# Reshaping a minibinder against ribonuclease VapC

The target is ribonuclease VapC from Actinomycetes.

Target sequence: MEHRADARGHARGPAVIYLDTSAAYKLLSREPEVSEVEALFAEGTELLSSRLLEVELQATVLRRGGALEDVAAILRRVELDAVDDEIIDHALSLQAGLRAMDALHLSTALLYGTDVSAIATYDRELALAAERHGLAIHR

Starting binder: MSEEERRYAEAMDELYDTYWRLKREARRRGDDELLSAIDDAAEEYGLLRPPPEKRLPPEAARELKRRLEELQR

Computed backbone of the complex, before any changes:
Amino acid sequence: MEHRADARGHARGPAVIYLDTSAAYKLLSREPEVSEVEALFAEGTELLSSRLLEVELQATVLRRGGALEDVAAILRRVELDAVDDEIIDHALSLQAGLRAMDALHLSTALLYGTDVSAIATYDRELALAAERHGLAIHR
Amino acid sequence: MSEEERRYAEAMDELYDTYWRLKREARRRGDDELLSAIDDAAEEYGLLRPPPEKRLPPEAARELKRRLEELQR
């Protein structure tokens, strides 16, 4: 918990935005919300996610179609945190009532404390849980 | 995938891997000066600004990678 926040430190510049799979997937599906995600990248704000993003995006592309290189291009732009025991234990302690992958995303985002200023997501249940835990939703 | 596309993808993998590796290492050590230097270099080259589908010019990518490796030393 505090260990991850300390690792990023308060001396950093602007805080980062956590990007979940639902938001990242807009860049592949090209749904209307894609322009909002493109604008997020254009801001130059550092993006953070979990290595779950790798698995979820690849699985989606393999099931629904798309190019794996488009997944790689997205993943390069995002810092990916490992899913280690700290993340898992934290997710279990949250008892957020989310699907497993969403609980792990929320756990990851919250472990950075104020270094993560908001979460970018289009999943309603994840957004509500994030707000209940004091994490703003990037608009 | 064409040979040109493969070489570009490899160059981008190497650049972004170098960037994130240095950031993680600098954070782990609490090296704020190194963190600032990495951030300044990334901003100078616009590493994080274009949408993922837009390409960073290969020459700029090679130059930025060299800059980042020099910071590591």
């Amino acid at each position: 918990m505090e260990h991850r926040a300390d690792a990023r430190g308060h001396a950093r510049g602007p805080a980062v935005i956590y990007l979940d799979t639902s938001a990242a997937y807009k860049l592949l599906s090209r749904e209307p919300e894609v322009s909002e995600v493109e604008a997020l990248f254009a801001e130059g704000t550092e993006l953070l996610s979990s290595r779950l993003l790798e698995v979820e995006l690849q699985a989606t592309v393999l099931r629904r179609g798309g190019a794996l290189e488009d997944v790689a291009a997205i993943l390069r732009r995002v810092e990916l945190d490992a899913v280690d025991d700290e993340i898992i234990d934290h997710a279990l302690s949250l008892q957020a009532g989310l699907r497993a992958m969403d609980a792990l995303h929320l756990s990851t985002a919250l472990l950075y404390g104020t270094d993560v200023s908001a979460i970018a997501t289009y999943d309603r249940e994840l957004a509500l849980a994030a707000e209940r835990h004091g994490l703003a939703i990037h608009r | 995938m064409s040979e040109e596309e493969r070489r570009y993808a490899e160059a981008m993998d190497e650049l972004y891997d170098t960037y994130w590796r240095l950031k993680r290492e600098a954070r782990r050590r609490g090296d704020d000066e190194l963190l600032s230097a990495i951030d300044d270099a990334a901003e100078e080259y616009g590493l994080l600004r274009p949408p993922p589908e837009k390409r960073l010019p290969p020459e700029a990518a090679r130059e930025l990678k060299r800059r980042l490796e020099e910071l590591q030393r």

All structures and binding outcomes here are computed rather than measured, so experiments could disagree.

## Mutant 1: Arg49 to Gln

Binder Arg49, a loop residue that hydrogen bonds to the backbone of target Ala42 and Glu43 and rests against Gly44, becomes Gln. The mutant is predicted to be a far weaker hit than the starting design, which remains the current lead.

The model cannot place it reliably on the target. Gln can also donate hydrogen bonds, but it is shorter and uncharged, so it may not reach or hold that backbone.

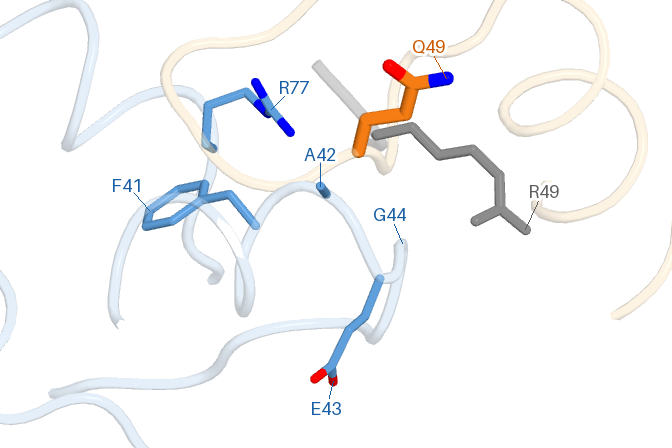
Arg49 to Gln overlaid on the lead's pose, with the old side chain in gray, the new one in orange, and target residues including Ala42, Glu43 and Gly44 in blue. Dashes in these pictures mark polar contacts in a single prediction; the discussion ignores those that don't recur across predictions.

## Mutant 2: Pro52 to Ile

Ile replaces Pro52 of the binder loop, which nestles among target Leu27, Phe41, Ala73, Ile74 and Arg77. The model expects binding to fall sharply.

No trustworthy complex emerges. Ile is chemically suited to this mostly hydrophobic patch, so the trouble may be that the loop, in this sequence, depends on proline for its shape.

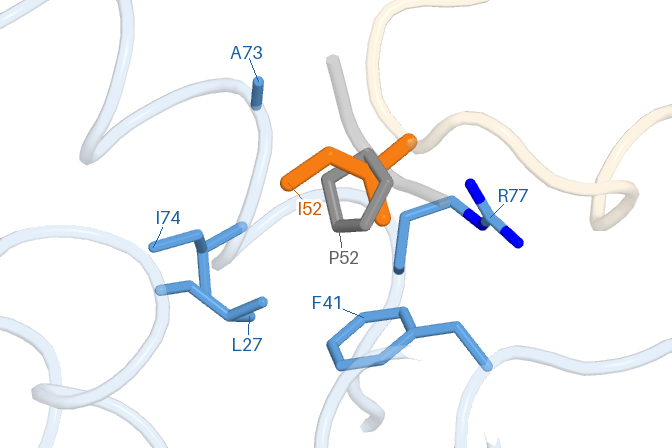
Pro52 to Ile beside target Leu27, Phe41, Ala73, Ile74 and Arg77.

## Mutant 3: Asp13 to Trp

Asp13, on the binder's first helix, forms a salt bridge with target Arg76. The Trp variant shows much poorer predicted binding.

Its position on the target is uncertain. The likely cost is the lost charge pair, although the bulk of the indole ring could also interfere.

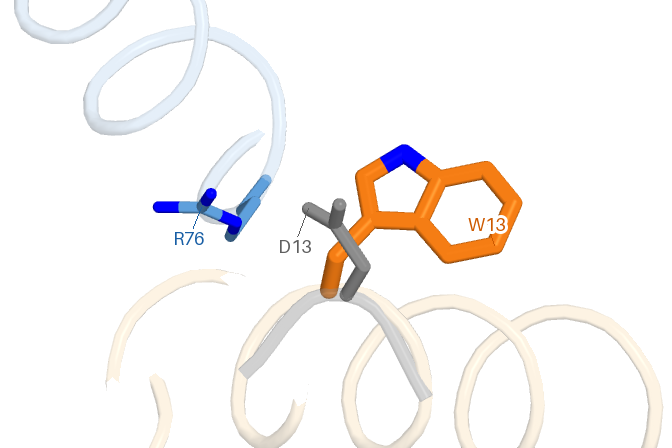
Asp13 to Trp overlaid on the lead's pose, with target Arg76.

## Mutant 4: Trp20 to Asp

Trp20, also on the first helix, lies against target Glu46, Arg77, Val78 and Glu79 and hydrogen bonds to the backbone of Arg76. With Asp here, modelled engagement of the target wanes drastically.

There is no dependable structure to inspect. Asp presumably gives up a broad contact surface while bringing a negative charge near two target glutamates.

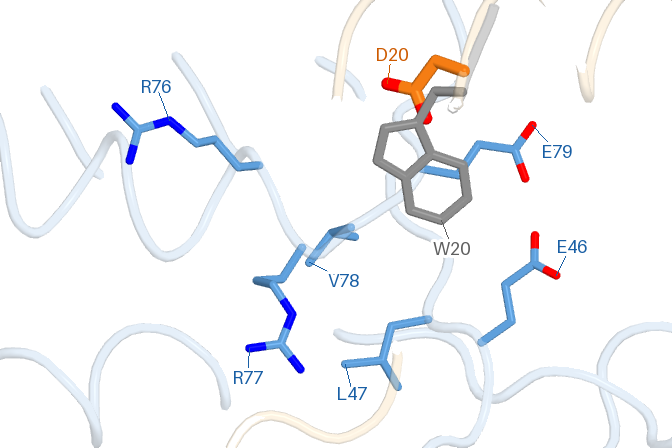
Trp20 to Asp overlaid on the lead's pose, with target Glu46 and Arg76 through Glu79.

## Mutant 5: Lys23 to His

One helical turn along, binder Lys23 makes a salt bridge with target Glu46. Changing it to His probably impairs binding severely, according to the model.

The mutant finds no convincing binding mode. His is shorter than Lys and mostly uncharged at neutral pH, which would make it a poor partner for the glutamate.

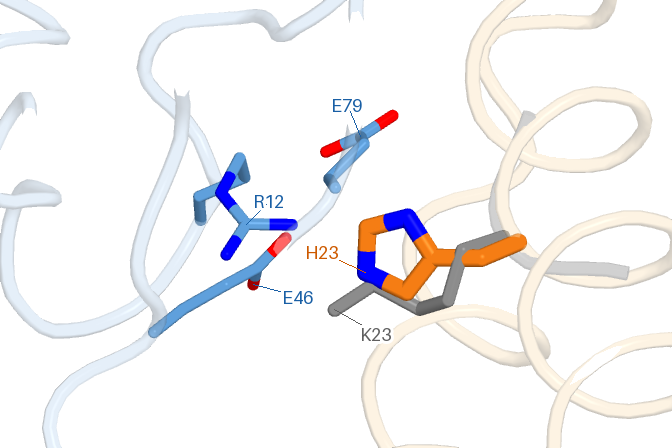
Lys23 to His overlaid on the lead's pose, with target Arg12, Glu46 and Glu79.

## Mutant 6: Met12 to Gln, Leu47 to Ala, Leu48 to Gln

Met12 on the binder's first helix leans on target Arg76. In the binder loop, Leu47 grazes target Arg77, and the Leu48 backbone hydrogen bonds to it. Under these three substitutions, predicted affinity moves steeply downward.

The complex is too uncertain to interpret. All three changes remove hydrophobic surface, but none can be blamed individually.

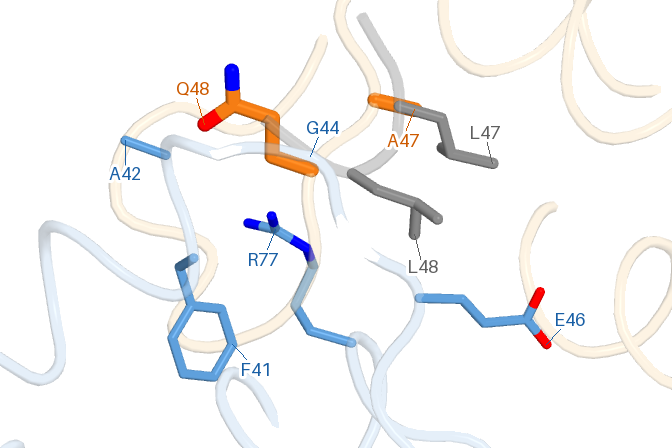
Leu48 to Gln and Leu47 to Ala overlaid on the lead's pose, with target Gly44, Glu46 and Arg77.

## Mutant 7: Trp20 to Tyr

Tyr now replaces binder Trp20, the ring that covers target Glu46 and Arg77 through Glu79. This binder is computed to be a far weaker hit than the current lead.

As with Asp, the model settles on no clear placement. An aromatic ring alone seems insufficient: the site may need the indole's size and its particular hydrogen bond geometry toward the target Arg76 backbone.

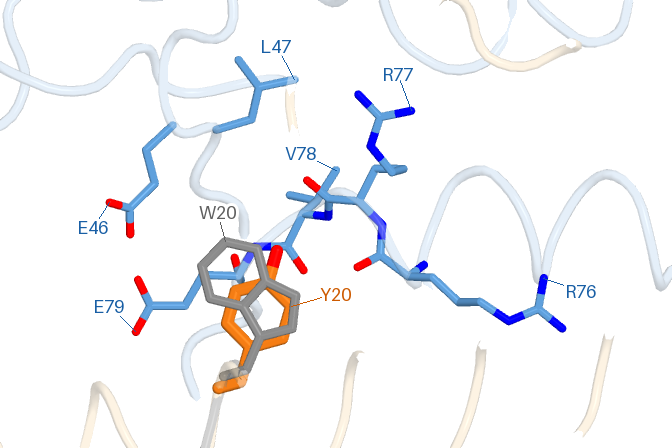
Trp20 to Tyr overlaid on the lead's pose, with target Glu46 and Arg76 through Glu79.

## Mutant 8: Asp13 to Trp, Trp20 to His, Pro50 to Asp

Binder Asp13 pairs with target Arg76, Trp20 covers the neighbouring target surface, and loop residue Pro50 hydrogen bonds through its backbone to target Arg77. For this combination, the model expects binding to fall a long way.

No reliable contacts can be read. Asp13 to Trp is already very costly alone, so the result says little about the other two substitutions.

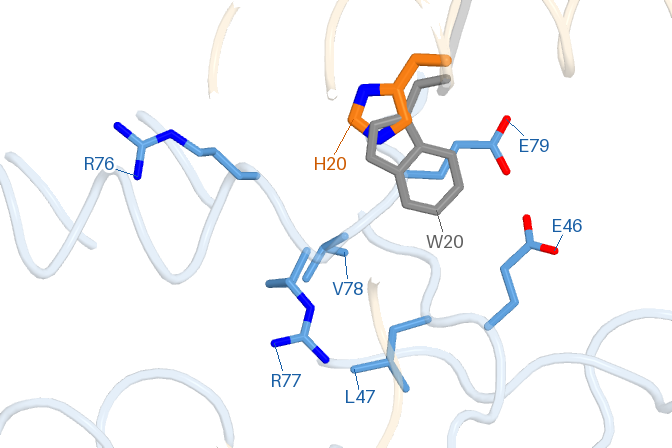
Trp20 to His overlaid on the lead's pose, with target Glu46 and Arg76 through Glu79.

## Mutant 9: Asp39 to Arg, Leu48 to Phe, Pro50 to Leu

Asp39, on the binder's second helix, has no consistent contact with the target. Binder Leu48 and Pro50 both hydrogen bond through their backbones to target Arg77. The triple variant shows better predicted binding and becomes the current lead, carrying all three substitutions forward.

Arg39 forms a salt bridge with target Glu46, hydrogen bonds to the Gly44 backbone and touches Pro14. Phe48 lays its ring against target Gly44 and Glu46, and both loop positions keep their backbone bonds. Binder Tyr19 gains a hydrogen bond to target Glu46 and binder Lys23 settles against target Glu79, while binder Ala9 and Met12 let go of target Arg76. An unfavorable approach between binder Arg27 and target Arg8 also disappears.

A positive charge near a glutamate and a flat ring over a glycine are both plausible gains, but their contributions cannot be separated here.

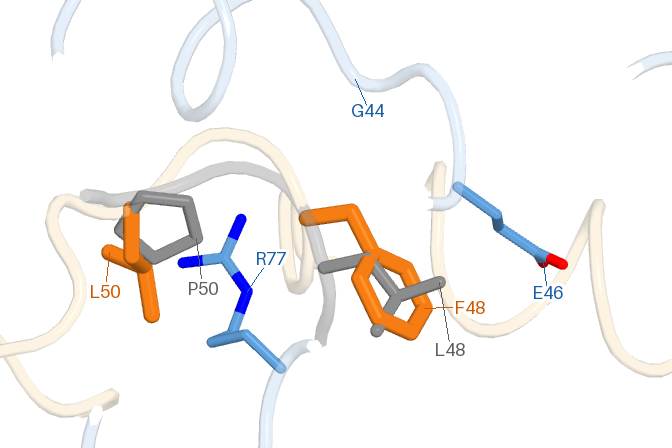
Leu48 to Phe and Pro50 to Leu, with target Gly44, Glu46 and Arg77.

## Mutant 10: Arg27 to Gly

In the new lead, Arg27 on the first helix forms a salt bridge with target Glu79. Predicted engagement of the target by the Gly variant wanes sharply.

The model cannot dock it with any certainty. Gly removes the charge pair and tends to destabilize helices, and either effect could matter.

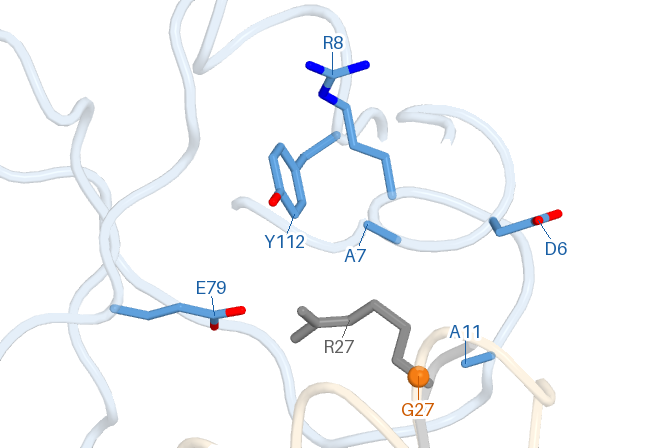
Arg27 to Gly overlaid on the lead's pose, with target Arg8, Glu79 and Tyr112.

## Mutant 11: Lys23 to Ile, Leu35 to Val, Phe48 to Val

Binder Lys23 bridges target Glu46 and Glu79, Leu35 on the second helix brushes target Ala11 and Gly13, and Phe48 covers target Gly44 and Glu46. Together, the substitutions are predicted to impair binding badly.

No well-defined complex results. Losing the lysine's charge would fit mutant 5, though the missing ring or the β-branched residues in the helices may also contribute.

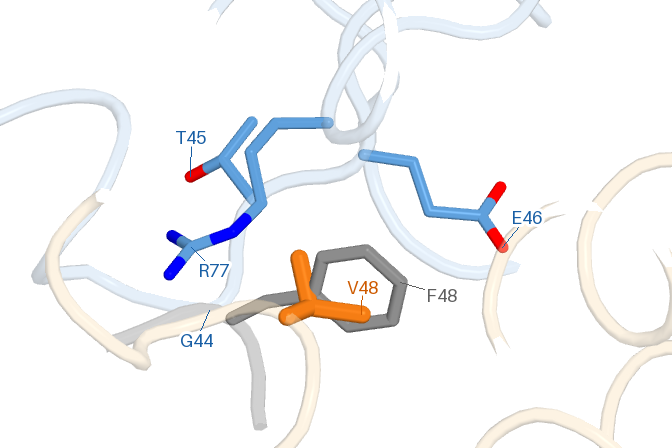
Phe48 to Val, with target Gly44, Thr45, Glu46 and Arg77.

## Mutant 12: Phe48 to Asn

Binder Phe48 changes alone this time. Its ring lies over target Gly44 and Glu46, and its backbone bonds to target Arg77. Under Phe48 to Asn, computed affinity moves far downward.

Asn keeps the backbone bond but loses the ring's contacts, and the binder shifts. Binder Tyr19 leaves target Glu46 and binder Tyr16 leaves target Arg77. New contacts, from binder Arg24 to target Leu80 and from binder Arg27 to target Glu46 and Tyr112, do not compensate. A large nonpolar side chain here appears to help seat the whole binder.

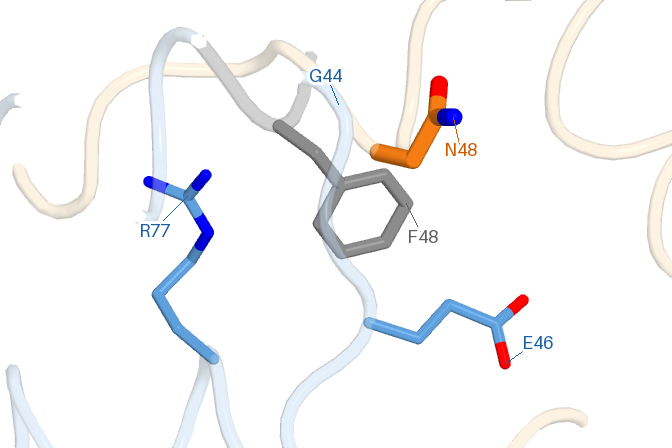
Phe48 to Asn, with target Gly44, Glu46 and Arg77.

## Mutant 13: Tyr16 to Glu, Arg39 to Ser, Leu50 to Asp

Tyr16 on the binder's first helix rests on target Arg76 and Arg77. Binder Arg39 engages target Pro14, Gly44 and Glu46, and the Leu50 backbone bonds to target Arg77. The triple mutant is predicted to be a much weaker hit than the current lead.

Its placement is unresolved. The substitutions strip away packing surface and make the binder more negative against a partly acidic site, so several causes are possible.

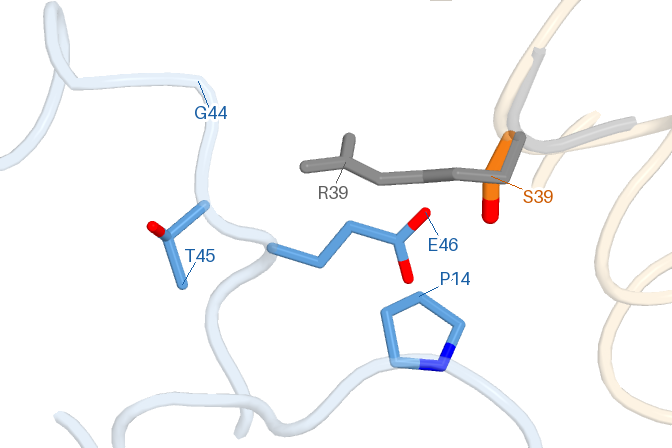
Arg39 to Ser overlaid on the lead's pose, with target Pro14, Gly44, Thr45 and Glu46.

## Mutant 14: Pro52 to Ile

The substitution from mutant 2 returns in the current lead, where binder Pro52 sits against target Phe41 only. The model expects binding to rise, and this mutant takes over as the lead.

Ile52 reaches target Leu27, Phe41 and Ala73. Binder Tyr16 gains a hydrogen bond to target Arg77 as the Phe48 backbone loses its own, and binder Arg27 and Arg49 add contacts with target Tyr112 and Glu43, respectively.

The same substitution thus has opposite effects in two backgrounds, which differ only by the changes from mutant 9. Perhaps Phe48 and Leu50 reshape the loop so that Ile can fill a patch that proline now only partly covers.

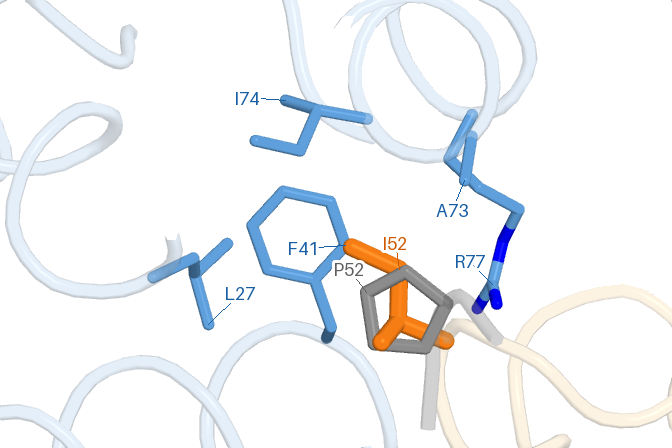
Pro52 to Ile among target Leu27, Phe41, Ala73, Ile74 and Arg77.

## Mutant 15: Arg27 to Leu

Binder Arg27 now pairs with target Glu79 and touches target Tyr112. The Leu variant shows far poorer modelled binding.

Leu makes no lasting contact with the target, the binder moves, and its Phe48 comes off target Glu46. Leu favors helices yet is very costly, like Gly, which suggests that arginine's charge and reach are what count.

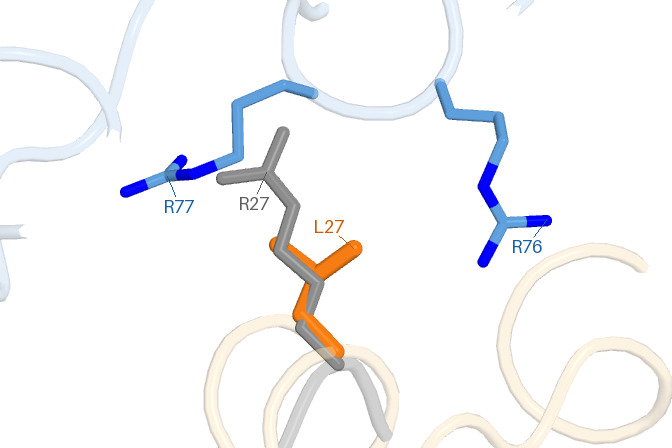
Arg27 to Leu, with the previous binder overlaid on the new pose and target Arg76 and Arg77 drawn.

## Mutant 16: Ile52 to Gln

Gln replaces binder Ile52, which contacts target Leu27, Phe41 and Ala73. Predicted engagement wanes, though less steeply than in the earlier losses, and Ile stays.

Gln still touches target Leu27 and Phe41, adds a hydrogen bond to the Ala73 backbone, and bonds through its own backbone to Arg77. Binder Arg49 loses its packing against target Glu43. The extra hydrogen bonds probably fail to repay the cost of putting a polar amide on a hydrophobic patch.

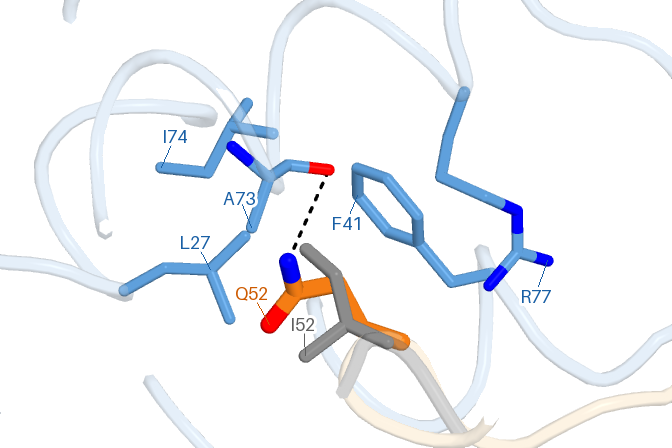
Ile52 to Gln, with target Leu27, Phe41, Ala73, Ile74 and Arg77.

## Mutant 17: Arg39 to Asp, Phe48 to Leu, Arg49 to Gln

In the current lead, Arg39 only skims target Glu46. Binder Phe48 covers target Gly44 and Glu46 and shares a backbone hydrogen bond with Gly44, while binder Arg49 lies along target Glu43 and Gly44, bonding to the Glu43 backbone. By the model's estimate, the three substitutions greatly impair binding.

Asp39 puts a negative charge near target Glu46, Leu48 no longer reaches that residue, and Gln49 loses the hydrogen bond. Binder Lys23 also parts from target Glu79, although binder Trp20 and Arg27 pick up target Glu46. Arg49 to Gln is damaging alone in the starting design, so this loss need not come from the two reversions.

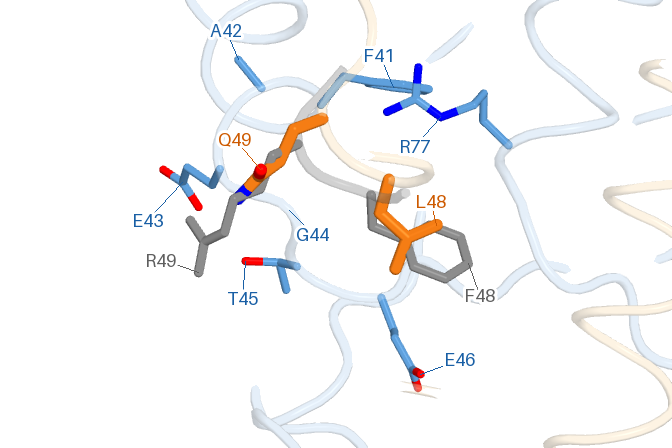
Phe48 to Leu and Arg49 to Gln, with target Phe41 through Glu46 and Arg77.

## Mutant 18: Arg55 to Leu

Binder Arg55 sits in the loop with no persistent target contact. Under Arg55 to Leu, predicted affinity moves upward, and the substitution is kept.

Leu55 makes only glancing contact with target Arg76, and binder Met1 now touches target Glu69. These contacts do not really explain the gain. Removing a positive charge near the target's arginines is one possibility.

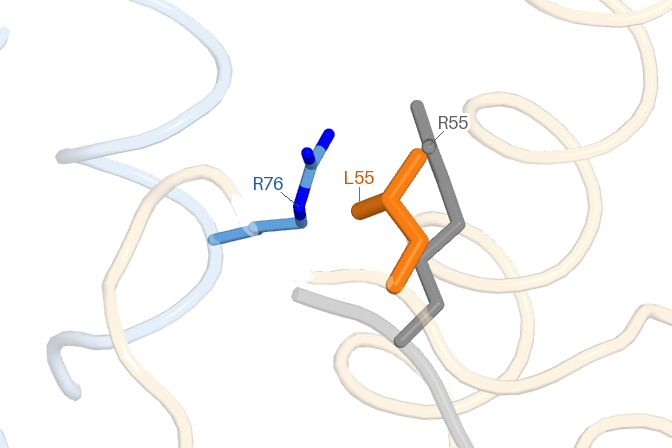
Arg55 to Leu, with target Arg76.

## The final design and what the target wants

Mutant 18 is the best overall, with a confidently modelled interface and far better predicted binding than the start. It carries Asp39 to Arg, Leu48 to Phe, Pro50 to Leu, Pro52 to Ile and Arg55 to Leu.

Final binder: MSEEERRYAEAMDELYDTYWRLKREARRRGDDELLSAIRDAAEEYGLFRLPIEKLLPPEAARELKRRLEELQR

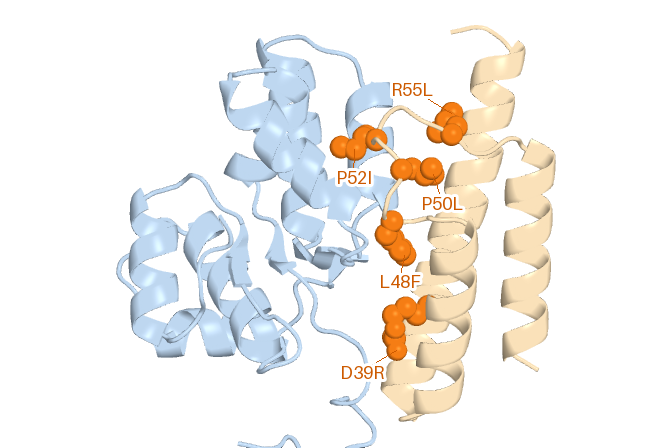
The final complex, with the target in pale blue, the binder in pale orange and the side chains that differ from the start as orange spheres.

On the binder's first helix, the predictions favor Trp20 against target Arg76 through Glu79, flanked by matched charges: Asp13 for target Arg76, and the long, positive Lys23 and Arg27 for the acidic patch of target Glu46 and Glu79. Binder Tyr16 and Tyr19 add ring contacts and hydrogen bonds, though neither is tested alone.

In the loop, they favor a large nonpolar residue such as Phe48 over target Gly44 and Glu46, and Arg49 reaching the target Glu43 backbone. Hydrophobic Ile52 suits target Leu27, Phe41 and Ala73, but only in the background containing Arg39, Phe48 and Leu50. Leu is preferred to Arg at position 55, for unclear reasons.

The predictions argue against shrinking Trp20, removing the charges at binder positions 13, 23, 27 and 49, or placing polar amides at 48 and 52. They also suggest retrying a rejected loop substitution once its neighbours have changed.